# Side-chain changes in a nanobody against ribonuclease VapC

The largely helical site on the bacterial ribonuclease VapC posed a problem of mixed chemistry: a binder had to cover nonpolar side chains while accommodating the charged and polar groups beside them. All structures and binding outcomes described here were computed, not measured in a laboratory.

Target sequence: MIVDTSAIMAILLDEPERPSFVAMLAQTTLPRISAGSWIELAAVQGRGNRDFRHALERLVTEFGLRVEPVSTEQARIGAEAYRTYGQGSGHRARLNFGDCFAYALARESAEPLLFKGDDFGHTDVRAA

Starting nanobody (VHH): QVQLVETGGGSVQAGDSLTLSCAASERTDSLILMGWYRQVPGKEREPVAALITENGKENYADSVEGRFTISRDNAKNTMYLRMSSLKPEDTAVYYCAAVYDGPGGLLGLYWGQGTQVTVSS

Predicted structure:
Amino acid sequence: MIVDTSAIMAILLDEPERPSFVAMLAQTTLPRISAGSWIELAAVQGRGNRDFRHALERLVTEFGLRVEPVSTEQARIGAEAYRTYGQGSGHRARLNFGDCFAYALARESAEPLLFKGDDFGHTDVRAA
Amino acid sequence: QVQLVETGGGSVQAGDSLTLSCAASERTDSLILMGWYRQVPGKEREPVAALITENGKENYADSVEGRFTISRDNAKNTMYLRMSSLKPEDTAVYYCAAVYDGPGGLLGLYWGQGTQVTVSS
Repeated sequence: MIVDTSAIMAILLDEPERPSFVAMLAQTTLPRISAGSWIELAAVQGRGNRDFRHALERLVTEFGLRVEPVSTEQARIGAEAYRTYGQGSGHRARLNFGDCFAYALARESAEPLLFKGDDFGHTDVRAA
Repeated sequence: QVQLVETGGGSVQAGDSLTLSCAASERTDSLILMGWYRQVPGKEREPVAALITENGKENYADSVEGRFTISRDNAKNTMYLRMSSLKPEDTAVYYCAAVYDGPGGLLGLYWGQGTQVTVSS
């Protein structure tokens, strides 16, 4: 299972999806997040003037969340995904820059994606 | 902290039934998830069954579906795994697990010590 930034933020911000997302992490042997999504987490937290570093560290250690490098193949997949599904493409998915890292990892690994919201649901990735 | 204690493991023959119990130190209706995992030596720990508190959903591994039943008794703070039609392939150490989201944001995944189940042909 690949984990998008949106799912991690839902847990950290105690949104309604927190219990179900945490339950899904617990039931996954090796949940993974793209290094691109990892960097996006820092950007989103900085905008909110919030510090979730300790809570994020606990989430990683308690649930075995692994940060995956962005490969050349993932970069190619993500670039094509932005062209097809990106903002300004006319596609209803309207993926942003950060979404393309999670998309690319999920496609390269052929694994389902855990996310909040509607954007990825209009793509060819399998929802977790 | 959540403490979990498994009981009911043992040796049985193929086709027999066995029930595992897991006593929790927290109220079972306050846990996000309670579940059973198993581990064969040299392999990764794998999920077997889980019960989601919010909606009562039961999740089972494909290898045990139709044979195993997860349940809980909130009055006793205890979860059960009823195992029927046991196979030699079900031989493993079985772990109780729980997800607790405690006061003050104390989110954690907690494990019992494990109980051995051995199924002879």

Numbering is sequential along each chain, not by an antibody scheme. Every change was made in the binder, and each trial was built on and compared with the incumbent, the best design so far.

## Trial 1: L107Y/G108D/L109E

In CDR3, L107 lay against target V22 and F63, G108 grazed the surface, and L109 touched target F63. The leucine backbones hydrogen-bonded to target R58 and E62. The L107Y/G108D/L109E variant was predicted to be a far weaker binder than the incumbent and could not be placed reliably. Two new carboxylates near target E62 may have caused repulsion.

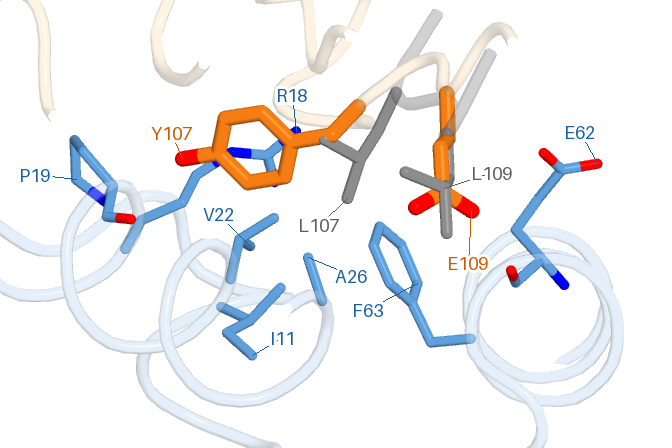
L107Y and L109E overlaid on the earlier pose near target V22, E62 and F63, with old side chains gray, new ones orange and target residues blue. Each close-up shows one of several predicted models, with close polar atoms joined by dashes; the description keeps to bonds found in a majority of the models.

## Trial 2: L33F/M34I

In CDR1, L33 contacted target A23 and Q27, while M34 had no stable contact. In predicted binding, L33F/M34I was an improvement and became the incumbent. F33 also reached target A26, suggesting that the ring covered more of the helix. Binder I32 shifted from target P19 to V22, binder I52 gained target P19 and S20, and binder N59 lost its hydrogen bond to target Q27.

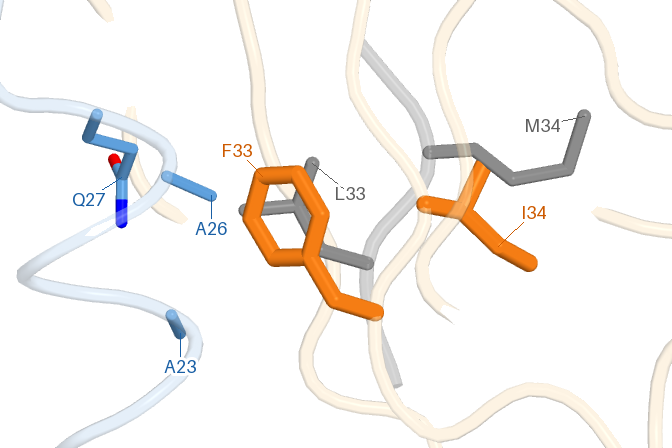
L33F and M34I with target A23, A26 and Q27.

## Trial 3: T28S/E54S

T28 in CDR1 had no steady partner, and E54 in CDR2 rested on target P19. The modelled interaction benefited from T28S/E54S, and both changes were kept. S28 remained free and S54 only brushed P19, so the contacts did not explain the gain.

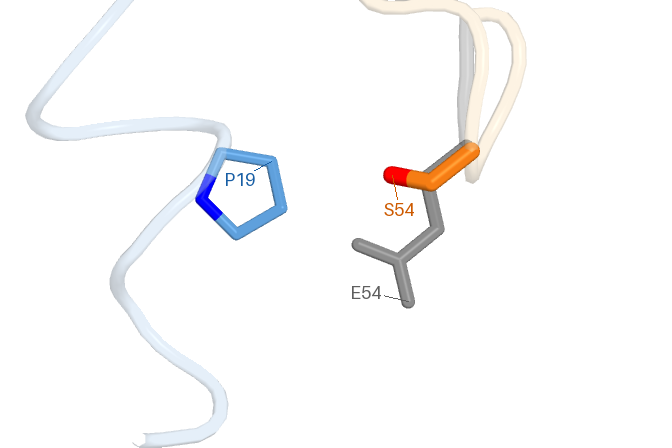
E54S beside target P19.

## Trial 4: T53V/N55D/G104D

T53 and N55 in CDR2 and G104 in CDR3 made no lasting target contact. T53V/N55D/G104D did not appreciably alter predicted binding, and the incumbent stayed. The replacements likewise found no partners.

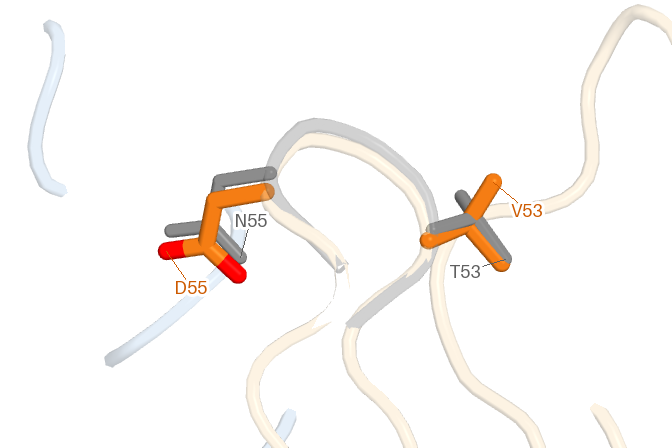
T53V and N55D, with no target residue close enough to draw.

## Trial 5: G108L/L109F

G108 skimmed target R58 and E62, while L109 lay against target E62 and F63 with a backbone hydrogen bond to E62. Computed binding after G108L/L109F deteriorated sharply. F109 kept both neighbours but lost the hydrogen bond, L108 had no steady contact, and binder V99 lost target F63. Replacing the flexible glycine may have distorted the loop.

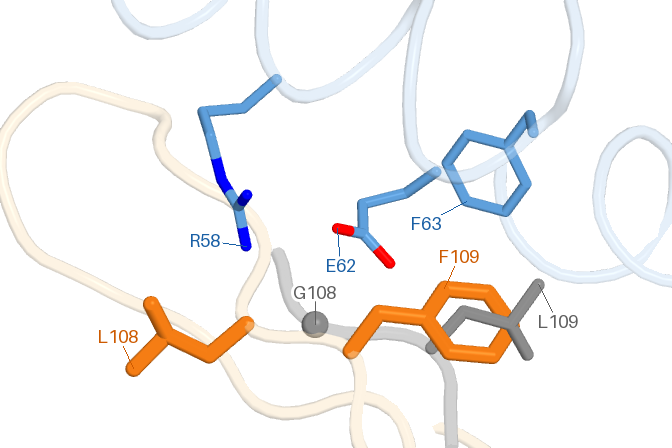
G108L and L109F near target R58, E62 and F63.

## Trial 6: I32F/S54W

I32 sat against target V22, and S54 lightly touched target P19. The I32F/S54W variant was a much weaker binder than the incumbent in the prediction. No dependable pose emerged, possibly because two large rings crowded this end of the target helix.

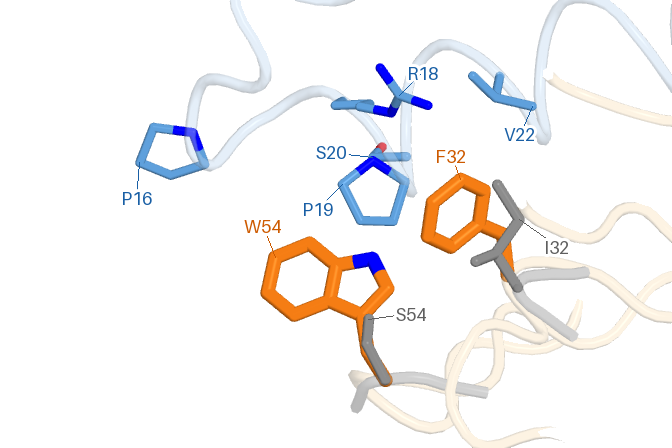
I32F and S54W near target P19, S20 and V22.

## Trial 7: I32S/G105E/L109H

I32 contacted target V22, the G105 backbone hydrogen-bonded to target R18, and L109 engaged target E62 and F63. In expected binding, I32S/G105E/L109H was a large step backward. The binding geometry became uncertain. Polar side chains at 32 and 109 probably suited their nonpolar partners poorly.

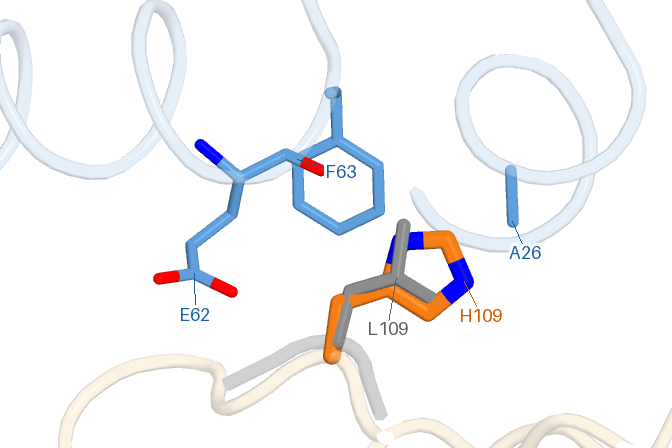
L109H near target A26, E62 and F63.

## Trial 8: G105Q/L107D

G105 bonded to target R18, while L107 nestled among target R18, V22 and F63 and bonded through its backbone to target R58. The computed interaction suffered greatly with G105Q/L107D, and no reliable complex formed. Burying aspartate in a leucine's place likely cost more in lost hydration than the nearby arginines could repay.

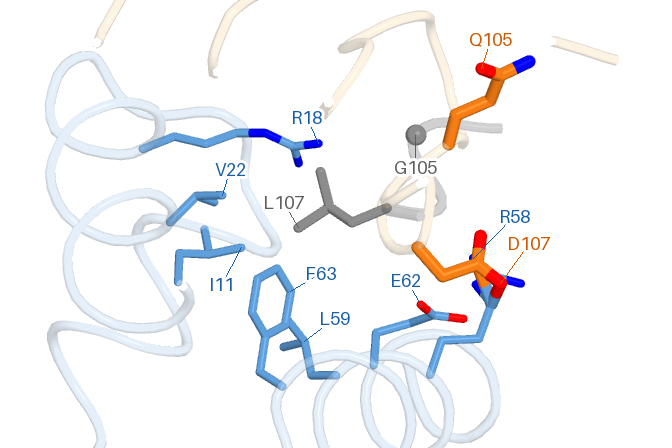
G105Q and L107D near target R18, V22, R58 and F63.

## Trial 9: I52S/G105L

I52 in CDR2 covered target P19, S20 and A23, and G105 held its backbone bond to target R18. I52S/G105L strongly reduced predicted binding and left the pose unresolved. Serine may have removed useful nonpolar surface, or leucine may have constrained CDR3.

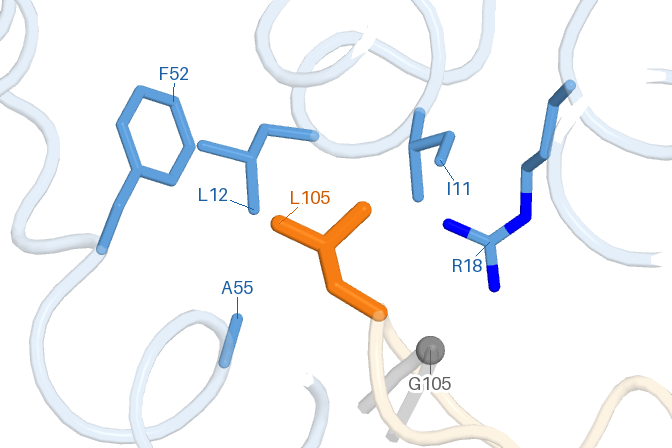
G105L near target L12, R18, F52 and A55.

## Trial 10: F33S/L107F/L109A

F33 spanned target A23, A26 and Q27, while L107 and L109 both met target F63. Modelled binding after F33S/L107F/L109A deteriorated severely, with no trustworthy placement. Shrinking two hydrophobic side chains while enlarging a third plausibly spoiled the fit.

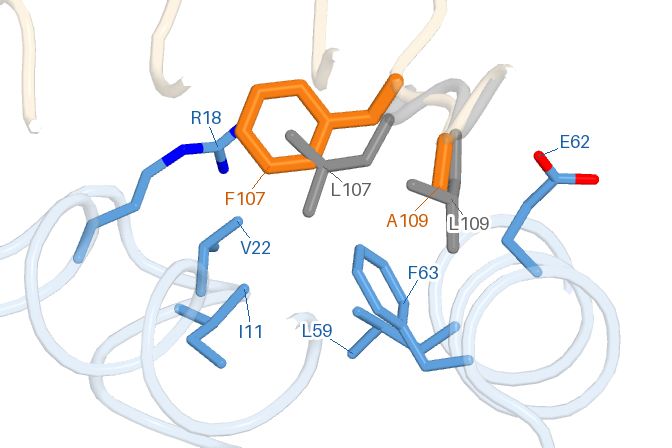
L107F and L109A overlaid on the earlier pose near target V22, E62 and F63.

## Trial 11: G102L/P103G/G104D

G102, P103 and G104 in CDR3 had no persistent target contacts. The G102L/P103G/G104D variant was predicted to be a stronger binder and replaced the incumbent. L102 grazed target R58 and D104 grazed target A55, while binder G105 lost its bond to target R18 and binder L107 lost target V22. These contacts did not account for the gain, which may have reflected altered loop shape.

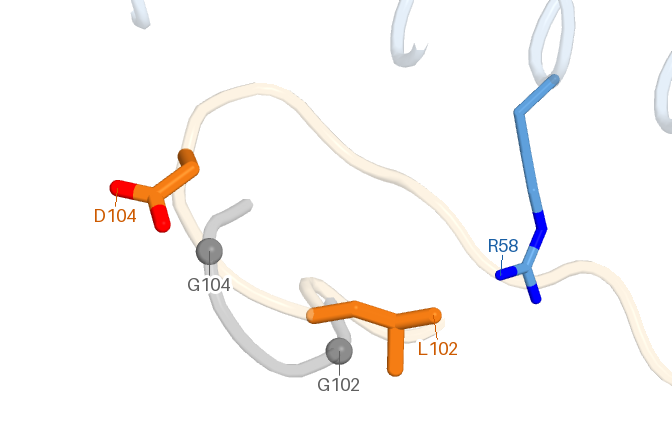
G102L and G104D with target R58.

## Trial 12: F33V/E58T

F33 lay across target A23, A26 and Q27, whereas E58 in CDR2 had no stable partner. In computed binding, F33V/E58T was a step backward. V33 touched target V22 and A23, T58 stayed free, and binder L107 regained V22. Valine's failure to reach target A26 and Q27 was a likely cause.

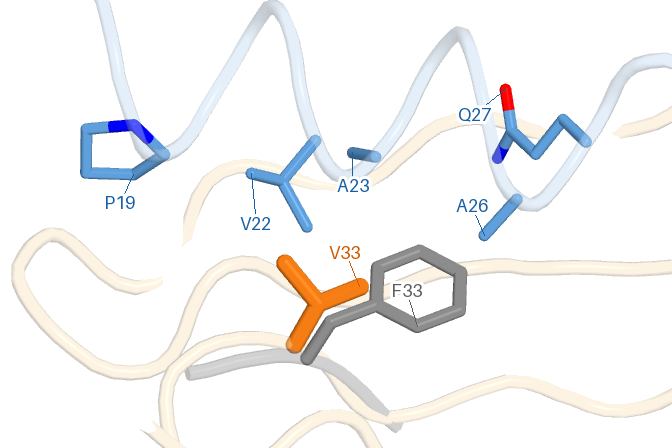
F33V near target V22, A23, A26 and Q27.

## Trial 13: L107P/Y110D

L107 contacted target R18 and F63, and Y110 brushed target R58. The predicted interaction suffered heavily with L107P/Y110D, and the binder had no well-defined position. Proline restricts the backbone and lacks an amide hydrogen, so it may have bent CDR3, although D110 could also have contributed.

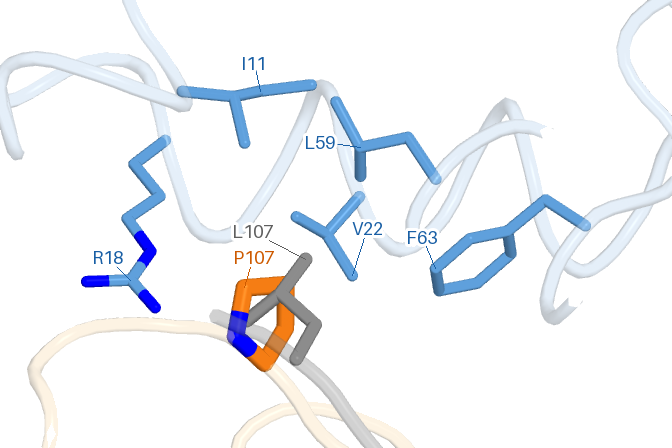
L107P near target R18, V22 and F63.

## Trial 14: T53V/N55D/L109F

T53 and N55 had no steady contacts, while L109 touched target E62 and F63 and hydrogen-bonded to E62. T53V/N55D/L109F boosted predicted binding, and all three changes were carried forward. V53 and D55 remained unengaged, whereas F109 kept the leucine's interactions and added target A26. The ring was the likeliest contributor, though it was not tested alone. Unlike in trial 5, binder G108 was present and the backbone bond survived.

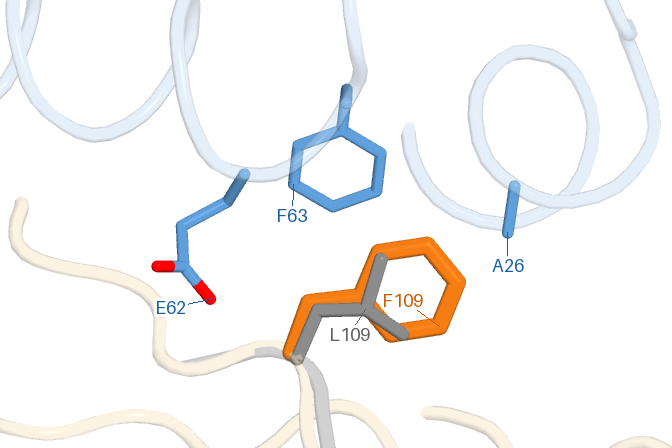
L109F with target A26, E62 and F63.

## Trial 15: F33L/F109L

Both rings touched target A26, with F33 also on target A23 and Q27 and F109 on target E62 and F63. Expected binding after the F33L/F109L reversion deteriorated. L33 met target V22 and A23, L109 retained only E62, and binder I32 lost V22. The leucines apparently covered the surface around A26 less completely.

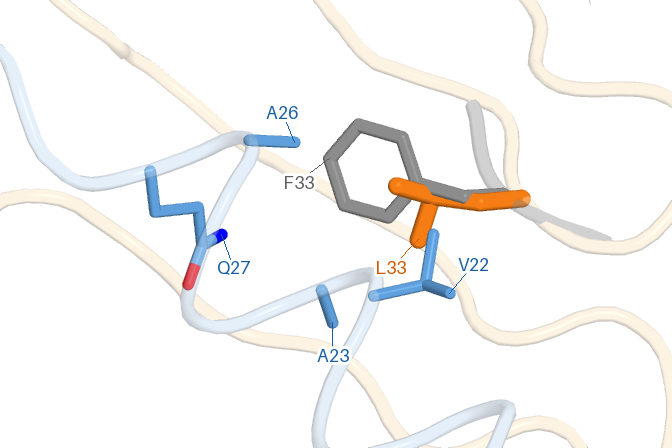
F33L near target V22, A23, A26 and Q27.

## Trial 16: I52A/L107R

I52 rested on target P19, S20 and A23, and L107 on target F63. The I52A/L107R variant was computed to be a far weaker binder, without a credible pose. Alanine may have left a gap, while arginine brought positive charge to a nonpolar patch beside target R18.

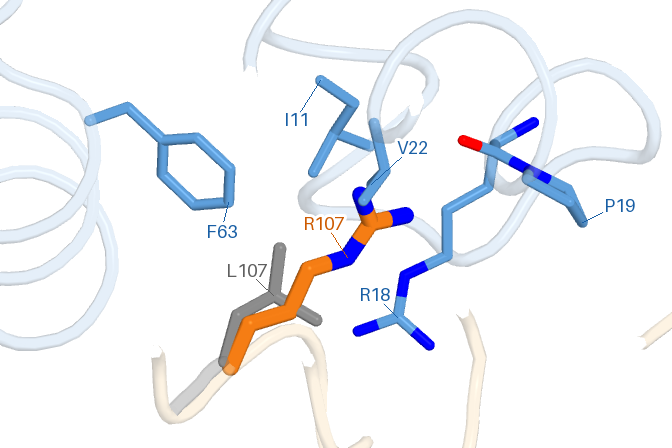
L107R overlaid on the earlier pose near target R18, V22 and F63.

## Trial 17: I52V/N59L/F109A

I52 covered target P19, S20 and A23, N59 skimmed target Q27, and F109 contacted target A26, E62 and F63. In modelled binding, I52V/N59L/F109A was a major step backward. V52 kept only P19, A109 kept only E62, and L59 grazed A23 and Q27. Lost packing apparently outweighed new contacts elsewhere, including a salt bridge from binder D104 to target R50.

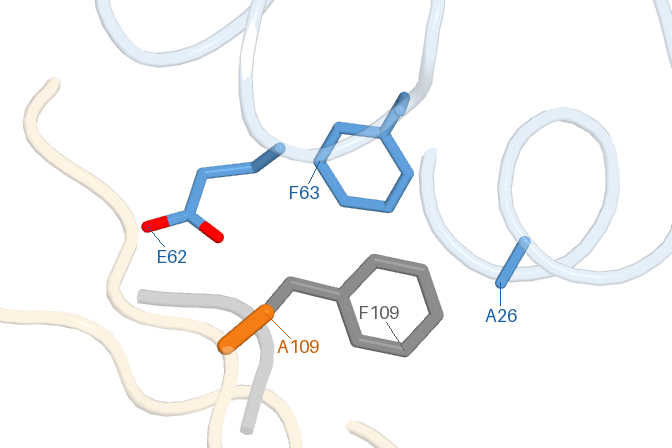
F109A near target A26, E62 and F63.

## Trial 18: A50T/G105W/Y110Q

A50 in CDR2 touched target Q27, G105 brushed target L12, R18 and A55, and Y110 grazed target R58. The predicted interaction suffered with A50T/G105W/Y110Q. T50 added a hydrogen bond to Q27, W105 lay against target L12 and F52, and Q110 had no steady partner. The contacts did not readily explain the loss.

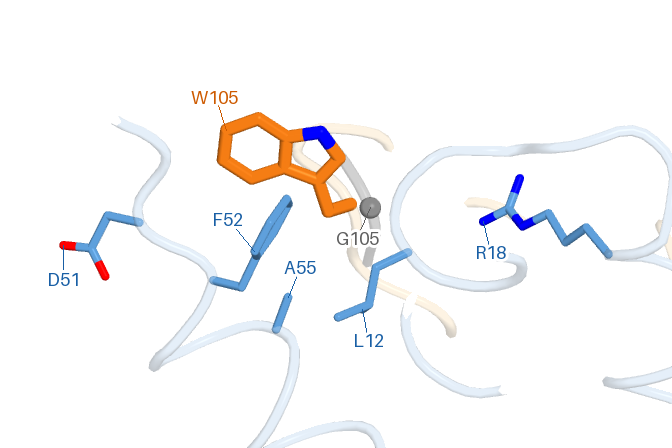
G105W near target L12, R18, F52 and A55.

## The design carrying T28S/L33F/M34I/T53V/E54S/N55D/G102L/P103G/G104D/L109F

The trial 14 design was the overall best and was predicted to bind far better than the start, with a confidently modelled interface.

Final sequence: QVQLVETGGGSVQAGDSLTLSCAASERSDSLIFIGWYRQVPGKEREPVAALIVSDGKENYADSVEGRFTISRDNAKNTMYLRMSSLKPEDTAVYYCAAVYDLGDGLLGFYWGQGTQVTVSS

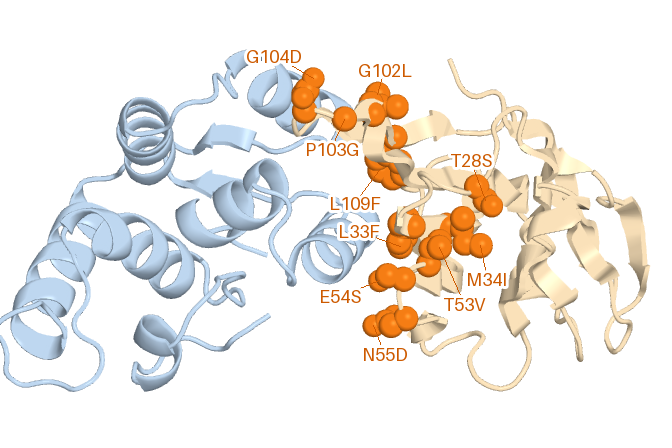
The final complex, with the target pale blue, the binder pale orange and side chains that differ from the start as orange spheres.

## What the predictions favored

The predictions favored hydrophobic coverage of the target helix from P19 to Q27 and of nearby target F63. On the binder, this meant phenylalanines at 33 and 109, both reaching target A26, and branched aliphatic side chains at I32, I52, V99 and L107. Binder P47 and A50 met target Q27, and binder L106 covered target H54, A55 and R58.

Polar interactions completed the interface. Binder Y37 hydrogen-bonded to the target A26 backbone, and the binder F109 backbone to target E62. Binder D101 formed a salt bridge with target R18 despite lying near target D14.

The predictions disfavored variants that shrank binder positions 33, 52 or 109, put polar groups at 32 or 109, replaced L107, or enlarged G105 or G108. Because these changes always came in combinations, their individual costs remained uncertain. Preserving the nonpolar packing appeared to matter more than adding a salt bridge or hydrogen bond at its edge.